Interviewer: The target is ribosomal protein S8 from Histionidae, with this sequence: MTQIQSIQSLMSNIKQGQKNNLLSVDIIYSKLNFDILNVLYEEGYIRDFEKKTNKKNQDIINVRLKYYNNTSAIKNIQRVINQHISLKLLNQIDLGLVTYILSTSKGIFSGKEAKRLNLGGTVLLIIW

The starting design is a 72-residue minibinder: QFAEEEEREYEAARKEFEKTVDEVLAKSGYSPKLKQAVKDFAMAVFAALLNGESEKVAGTKERARRVYREEQ

In silico complex, binder last:
Amino acid sequence: MTQIQSIQSLMSNIKQGQKNNLLSVDIIYSKLNFDILNVLYEEGYIRDFEKKTNKKNQDIINVRLKYYNNTSAIKNIQRVINQHISLKLLNQIDLGLVTYILSTSKGIFSGKEAKRLNLGGTVLLIIW
Amino acid sequence: QFAEEEEREYEAARKEFEKTVDEVLAKSGYSPKLKQAVKDFAMAVFAALLNGESEKVAGTKERARRVYREEQ
């Protein structure tokens, strides 16, 4: 499974799960997906996540979805296609409108944490 | 075919993002002029990130900064 396929599967499963008001969804394990989910957990978008094995002996991540008063904590999650956007520009949207997740030489971080650590990288996702 | 479905998905995401922007700005206490300027900038950045349309980013950014300074 490619990195792009891994991210799209994560996005699709979470969006479908929240649309259907599910308590949890299962996502095929990858290091990338695990690190992305950790950022979502730290930013308060999901309740919890846990690595497990399914009936086919494939590693999965069970994600417990989060809701507020019958609305999903994640409104949307989208893959960024224009990788040439400046991180300075993203940091100037300082209203808490979105969380962006970037890939850096040091790993996967939120835009907020990458700014704190003075890390640059490629933006993978935006969430709001 | 595929391009048309991608356009529909982009427009649905854009409308949902716009609604979120409106909700956040409604709680901001900003003037109507400042709300519109900030919204225009946020929507320009959204288009740049998800659709590659970067041409309005600089103009909307500068207008938002100018309006913000004028209201300080």
């Amino acid at each position: 499974m490619t990195q792009i396929q891994s991210i799209q599967s994560l996005m699709s499963n979470i969006k479908q799960g929240q649309k259907n008001n599910l308590l949890s969804v299962d996502i095929i394990y990858s290091k990338l997906n695990f690190d992305i989910l950790n950022v979502l957990y730290e930013e308060g978008y999901i309740r919890d996540f846990e690595k497990k094995t399914n009936k086919k002996n494939q590693d999965i991540i069970n994600v417990r979805l989060k809701y507020y008063n019958n609305t999903s904590a994640i409104k949307n999650i989208q893959r960024v296609i224009n990788q040439h956007i400046s991180l300075k520009l993203l940091n100037q949207i300082d209203l808490g409108l979105v969380t962006y997740i970037l890939s850096t030489s040091k790993g996967i971080f939120s835009g907020k944490e990458a700014k704190r650590l003075n890390l640059g990288g490629t933006v993978l996702l935006i969430i709001w | 075919q595929f391009a048309e479905e991608e356009e529909r998905e982009y427009e649905a995401a854009r409308k949902e993002f716009e609604k979120t922007v409106d909700e956040v700005l409604a709680k901001s206490g900003y003037s109507p002029k400042l709300k519109q300027a900030v919204k225009d900038f946020a929507m320009a950045v959204f288009a740049a990130l998800l659709n590659g349309e970067s041409e309005k980013v600089a103009g909307t950014k500068e207008r938002a900064r100018r309006v913000y300074r004028e209201e300080q």

Where does it sit?

Designer: Its three helices meet a hydrophobic patch that includes target Leu89, Ile93, Leu97, Ile126 and Trp128, bordered by polar residues such as Asn76, Gln78 and Gln92. All structures and outcomes here are computed predictions, and real binding may differ.

Interviewer: Compare V45L with the starting design: which binds more tightly?

Designer: Neither; they are predicted to be equivalent. Valine and leucine at this spot in binder helix 2 both rest against target Leu89 and Ile93, so the extra carbon finds no new partner. The start remains the running best.

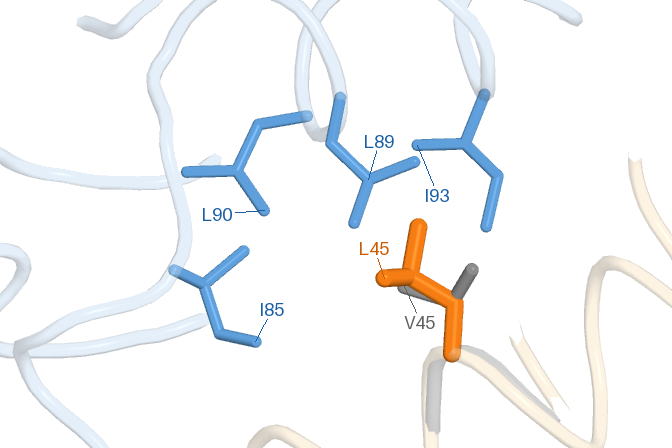
V45L, with the old side chain gray, the new one orange, and target Ile85, Leu89, Leu90 and Ile93 blue. Here and below, any dashes link polar atoms that lie close in one sampled model; the description keeps to bonds found in a majority of the models.

Interviewer: How does F41V alter recognition of the target?

Designer: Predicted recognition is about the same, so the edit is left out. Phe41 in binder helix 2 touches target Leu89 and Ile93, whereas valine makes no lasting contact. The binder shifts, and new contacts, such as its Ala42 against target Leu95, may compensate.

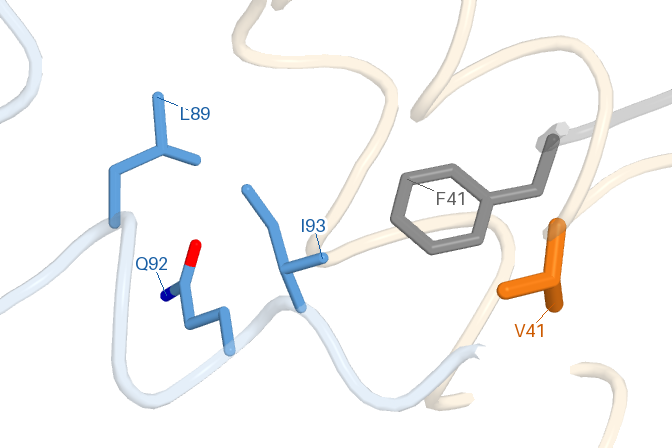
F41V beside target Leu89, Gln92 and Ile93.

Interviewer: Is V21A worth synthesizing for tighter binding?

Designer: Probably not; modelled binding is unchanged. Alanine in binder helix 1 still reaches target Leu97, so the smaller side chain seems sufficient. Binder Val21 stays.

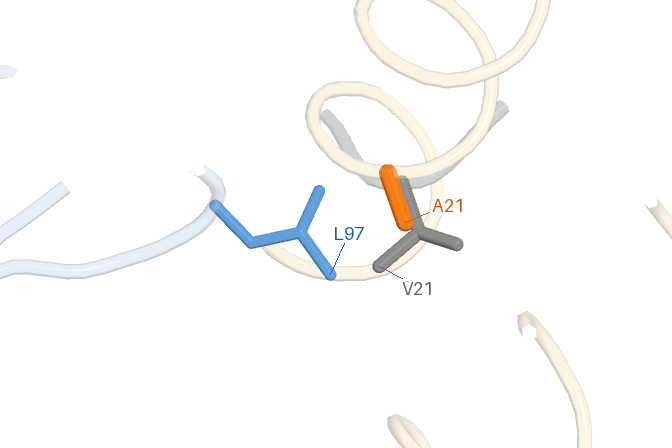
V21A beside target Leu97.

Interviewer: Which binds more tightly, F41Y or the running best?

Designer: The mutant, by a large predicted margin, and it becomes the running best. The ring leaves target Leu89 and Ile93 for Asp94 and Leu95, and the tyrosine hydrogen-bonds to the backbone of target Gln92 and Asp94. The binder shifts, bringing its Ala42 and Val45 against target Leu95 while giving up some other contacts. The added hydroxyl plausibly anchors helix 2 to exposed target backbone.

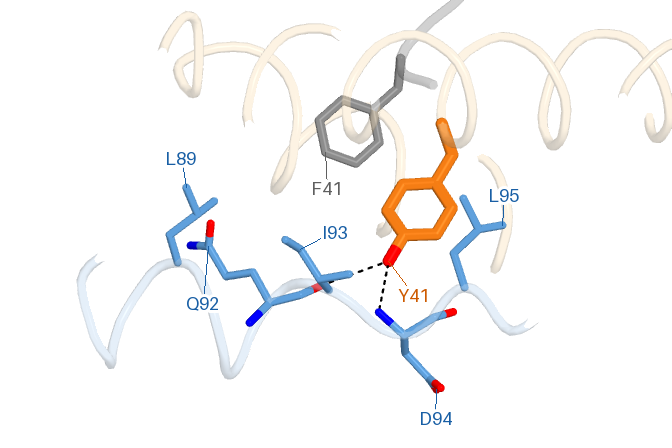
F41Y with target Leu89, Gln92, Ile93, Asp94 and Leu95.

Interviewer: What does F17V do to recognition?

Designer: It is predicted to worsen sharply, so the binder keeps Phe17. That helix 1 ring spans target Leu97, Val98 and Trp128, while valine reaches only Trp128. Binder Phe46 also loses target Trp128. In this design, the smaller side chain may leave the patch poorly covered.

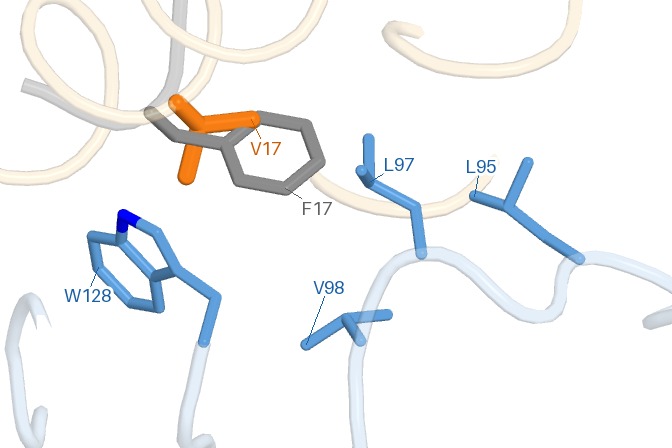
F17V with target Leu95, Leu97, Val98 and Trp128.

Interviewer: Would F46M be worth making?

Designer: Likely yes; it is predicted to bind better and is carried forward. Phe46 in binder helix 2 lies against target Trp128, and methionine reaches Ile126 as well. A flexible chain may fit these strand residues better than a rigid ring. Binder Glu9 and Tyr10 also gain contact with target Gln78.

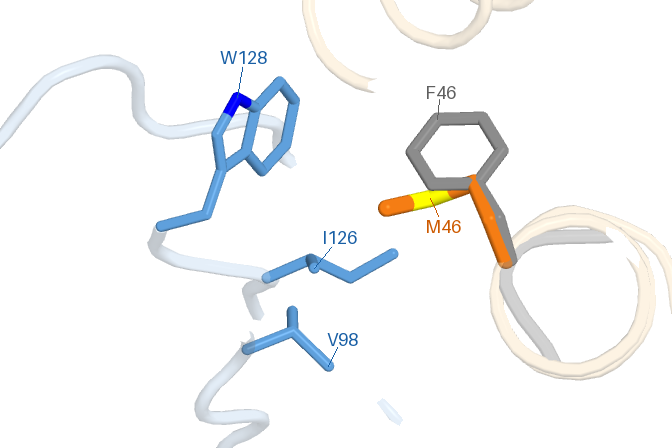
F46M near target Val98, Ile126 and Trp128.

Interviewer: Compare E6L+E16D with the running best: which binds more tightly?

Designer: The mutant, according to the prediction, so both helix 1 edits are kept. Binder Glu6 only grazes target Ile81, whereas leucine settles against it, a natural hydrophobic pairing. Binder Glu16 hardly meets target Asn76 and Trp128, whereas the shorter aspartate nestles against both and hydrogen-bonds to them. Either edit, or both, could supply the gain.

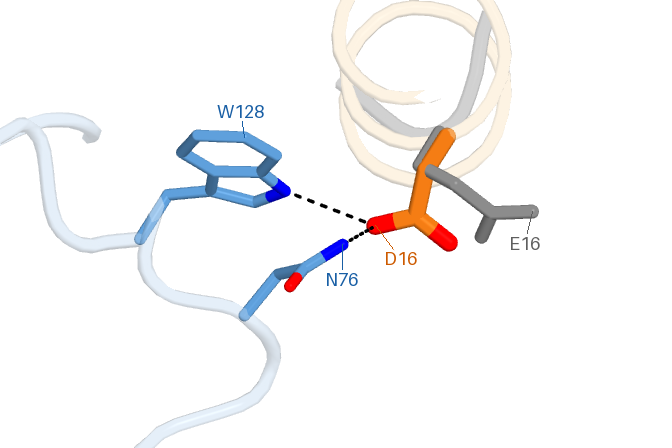
E16D with target Asn76 and Trp128.

Interviewer: How does V57N affect recognition?

Designer: Predicted recognition worsens, so the edit is dropped. Val57 in binder helix 3 touches target Leu89 and Gln92, and asparagine keeps only Leu89. A polar amide is probably a poor neighbour for that leucine.

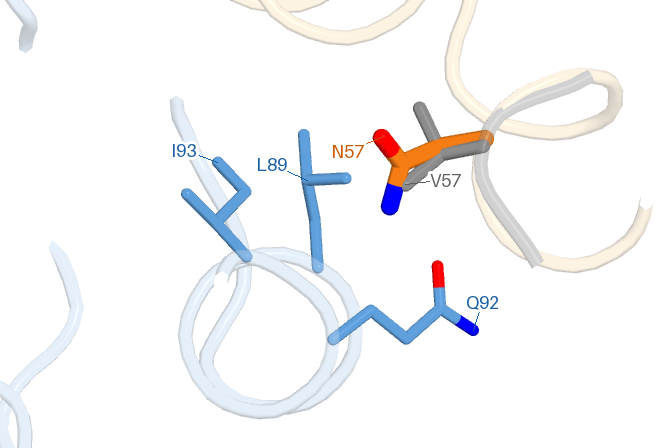
V57N near target Leu89, Gln92 and Ile93.

Interviewer: Is F17V worth synthesizing on the present running best?

Designer: Probably not; predicted binding is about unchanged, and binder Phe17 stays. Valine again loses target Leu97 and keeps Trp128, yet the earlier heavy penalty is gone. The binder's Leu6, Asp16 and Met46 may make it less reliant on the ring, though the contacts don't settle why.

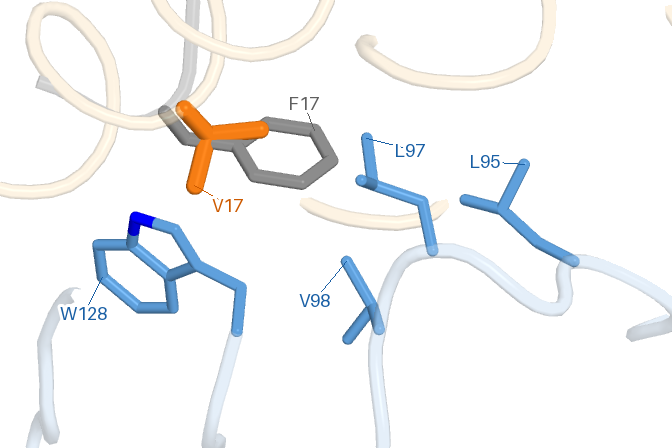
F17V beside target Leu95, Leu97, Val98 and Trp128.

Interviewer: Which holds the target more tightly, Y41G or the running best?

Designer: The running best, by a wide predicted margin. Glycine gives up the hydrogen bonds to the backbone of target Gln92 and Asp94, and neither it nor binder Ala42 holds target Leu95. Glycine's flexibility may also loosen helix 2.

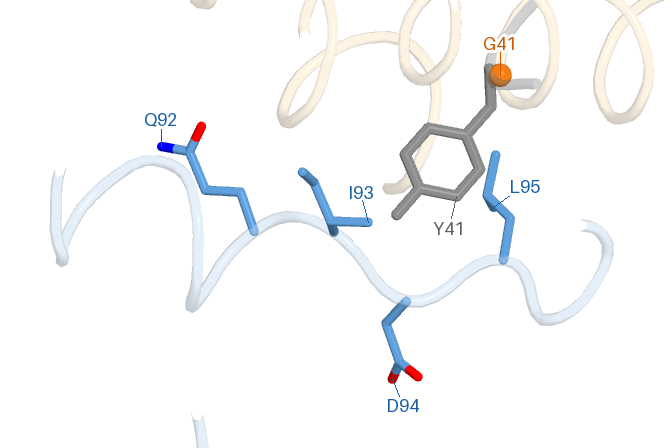
Y41G with target Gln92, Ile93, Asp94 and Leu95.

Interviewer: Does Y30F change how the binder recognises the target?

Designer: Recognition is expected to be unchanged, so tyrosine stays. Neither ring in this binder loop has a stable contact with the target, so this hydroxyl appears to do nothing for the interface.

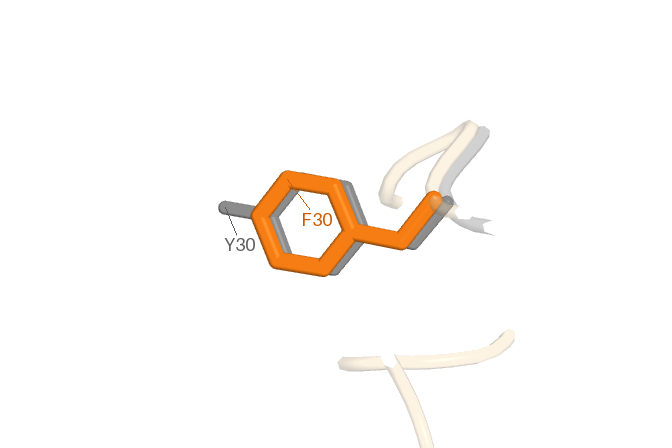
Y30F, with no target residue close enough to draw.

Interviewer: If I want tighter binding, should I make D16Q?

Designer: Probably not; computed binding is similar, and binder Asp16 stays. Glutamine preserves the packing and hydrogen bonds with target Asn76 and Trp128, suggesting that a negative charge is unnecessary here.

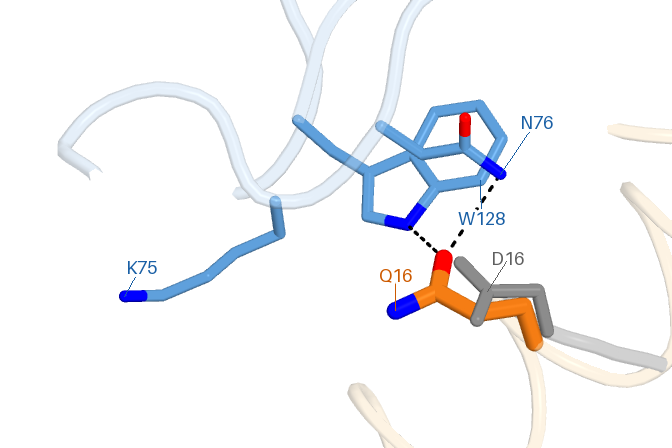
D16Q near target Lys75, Asn76 and Trp128.

Interviewer: Between F2I and the running best, which binds more tightly?

Designer: Neither, in the prediction, so the running best stands. Phe2, at the tip of binder helix 1, only brushes target Arg79 and Ile81. Isoleucine makes no lasting contact, but there seems little to lose.

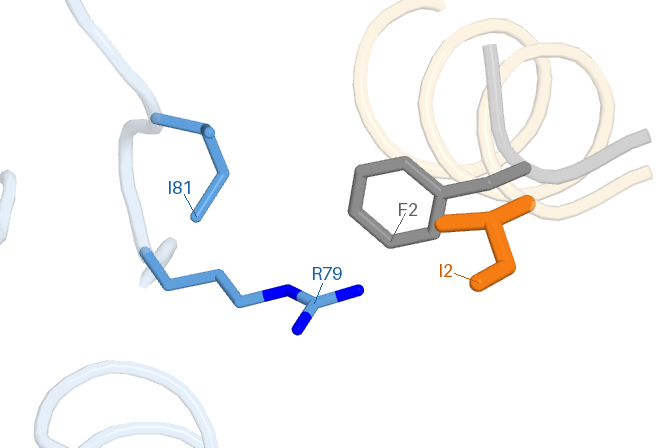
F2I near target Arg79 and Ile81.

Interviewer: How does A13Y alter recognition?

Designer: It becomes far worse in the prediction, so the edit is dropped. Ala13 in binder helix 1 sits against target Gln78. Tyrosine also reaches target Asn76, Ile77, Ile126 and Trp128, hydrogen-bonding to Trp128 and the Ile126 backbone. But binder Asp16 loses its packing against target Asn76 and its bond to Trp128, and binder Val21 leaves target Leu97. The bulky ring probably wins its contacts by disturbing the surrounding fit.

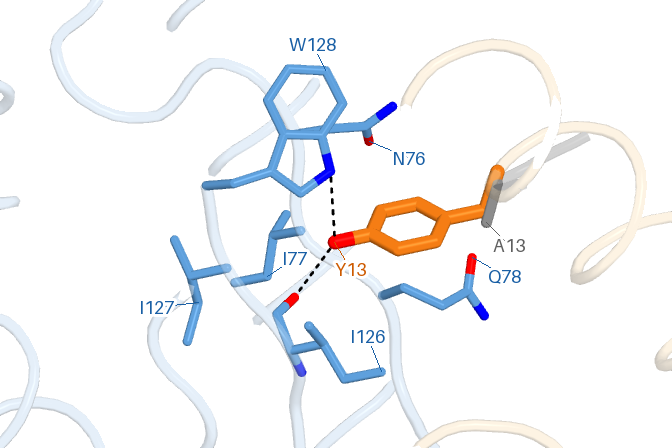
A13Y among target Asn76, Ile77, Gln78, Ile126 and Trp128.

Interviewer: Is D16P+Y41F worth synthesizing?

Designer: No, it is predicted to bind far worse. Binder Pro16 loses the hydrogen bonds to target Asn76 and Trp128 and may distort helix 1, whose Leu6, Glu9 and Tyr10 also lose packing. Binder Phe41 lies against target Asp94 and Leu95 but lacks the hydroxyl that bonds to the backbone. The blame can't be divided between the edits, and neither is kept.

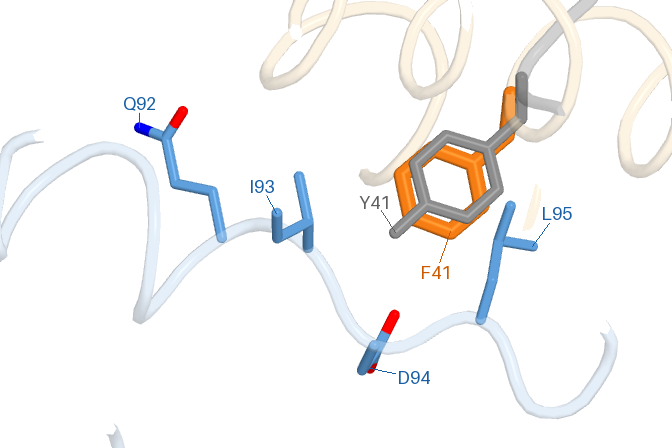
Y41F with target Gln92, Ile93, Asp94 and Leu95.

Interviewer: Compare Y10Q with the running best: which is tighter?

Designer: They are predicted to be equivalent, so binder Tyr10 stays. From helix 1 it leans on target Gln78 and hydrogen-bonds to the Ile81 backbone, while glutamine only skims that stretch. The contacts don't explain why the loss is tolerated.

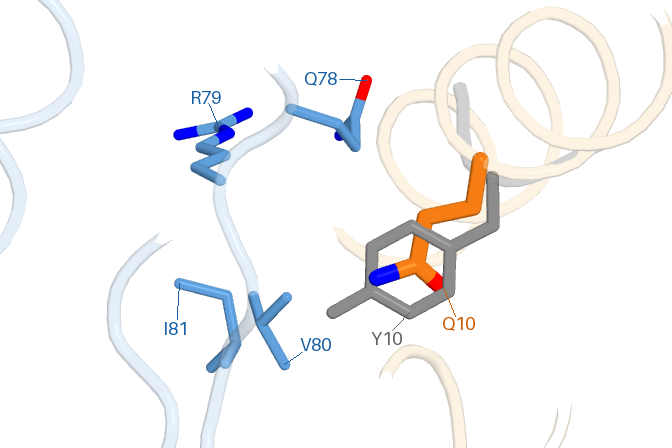
Y10Q beside target Gln78, Arg79, Val80 and Ile81.

Interviewer: What happens to recognition with R65M?

Designer: It is modelled as unchanged, and arginine stays. Methionine in binder helix 3 removes a salt bridge to target Asp94, and binder Lys61 loses its bond to the backbone of target Gln92. Competition from water may make these polar contacts worth little.

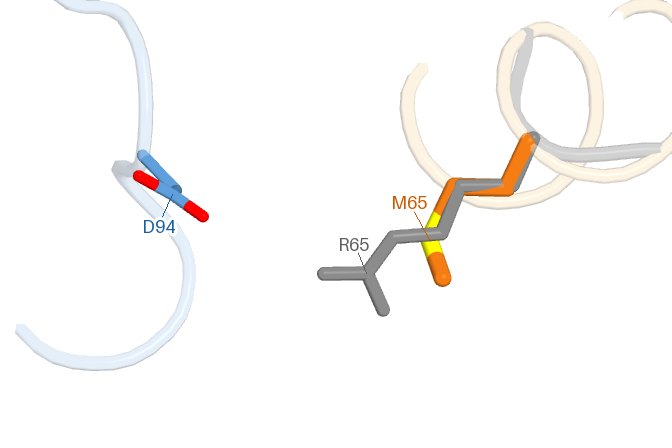
R65M beside target Asp94.

Interviewer: Would E23W be worth making for tighter binding?

Designer: Probably not; expected binding is about the same, so it isn't kept. Glu23 in binder helix 1 scarcely reaches target Lys75, and tryptophan, for all its size, finds no steady partner.

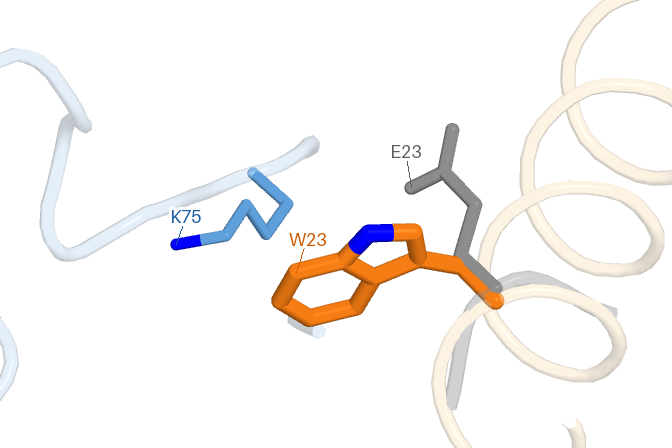
E23W near target Lys75.

Interviewer: Which design is best overall?

Designer: The one carrying E6L+E16D+F41Y+F46M, predicted to bind far better than the start, with a confidently modelled interface. Its sequence is: QFAEELEREYEAARKDFEKTVDEVLAKSGYSPKLKQAVKDYAMAVMAALLNGESEKVAGTKERARRVYREEQ

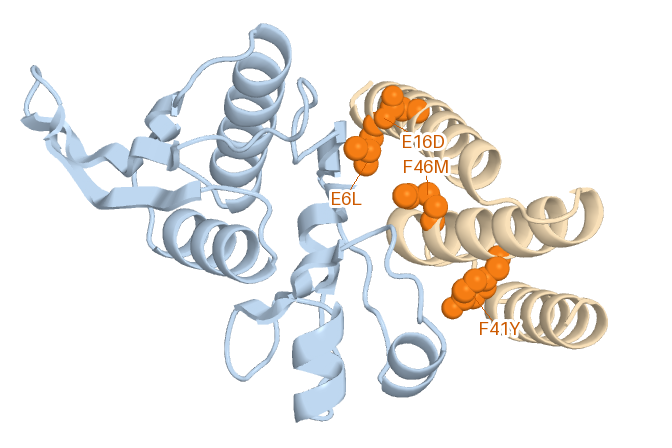
The final complex, with the target pale blue, the binder pale orange and the side chains of E6L+E16D+F41Y+F46M as orange spheres.

Interviewer: So what does this target want from a binder?

Designer: The predictions most clearly favor tyrosine at binder position 41, with its ring against target Leu95 and its hydroxyl bonded to the backbone of Gln92 and Asp94. They favor methionine over phenylalanine at binder position 46, facing target Ile126 and Trp128. They also favor binder Leu6 and Asp16 as a pair, the first against target Ile81 and the second hydrogen-bonding to target Asn76 and Trp128, a job glutamine does about as well.

Elsewhere on the binder, they favor a small residue at 13 and a hydrophobic one at 57. Phenylalanine is the safer choice at 17, since tolerance of valine depends on the rest of the design. They argue against stripping the side chain from 41, crowding 13, putting asparagine at 57, or combining proline at 16 with loss of the hydroxyl at 41. Edits at the fringe, such as those at binder positions 2, 23 and 65, make little predicted difference.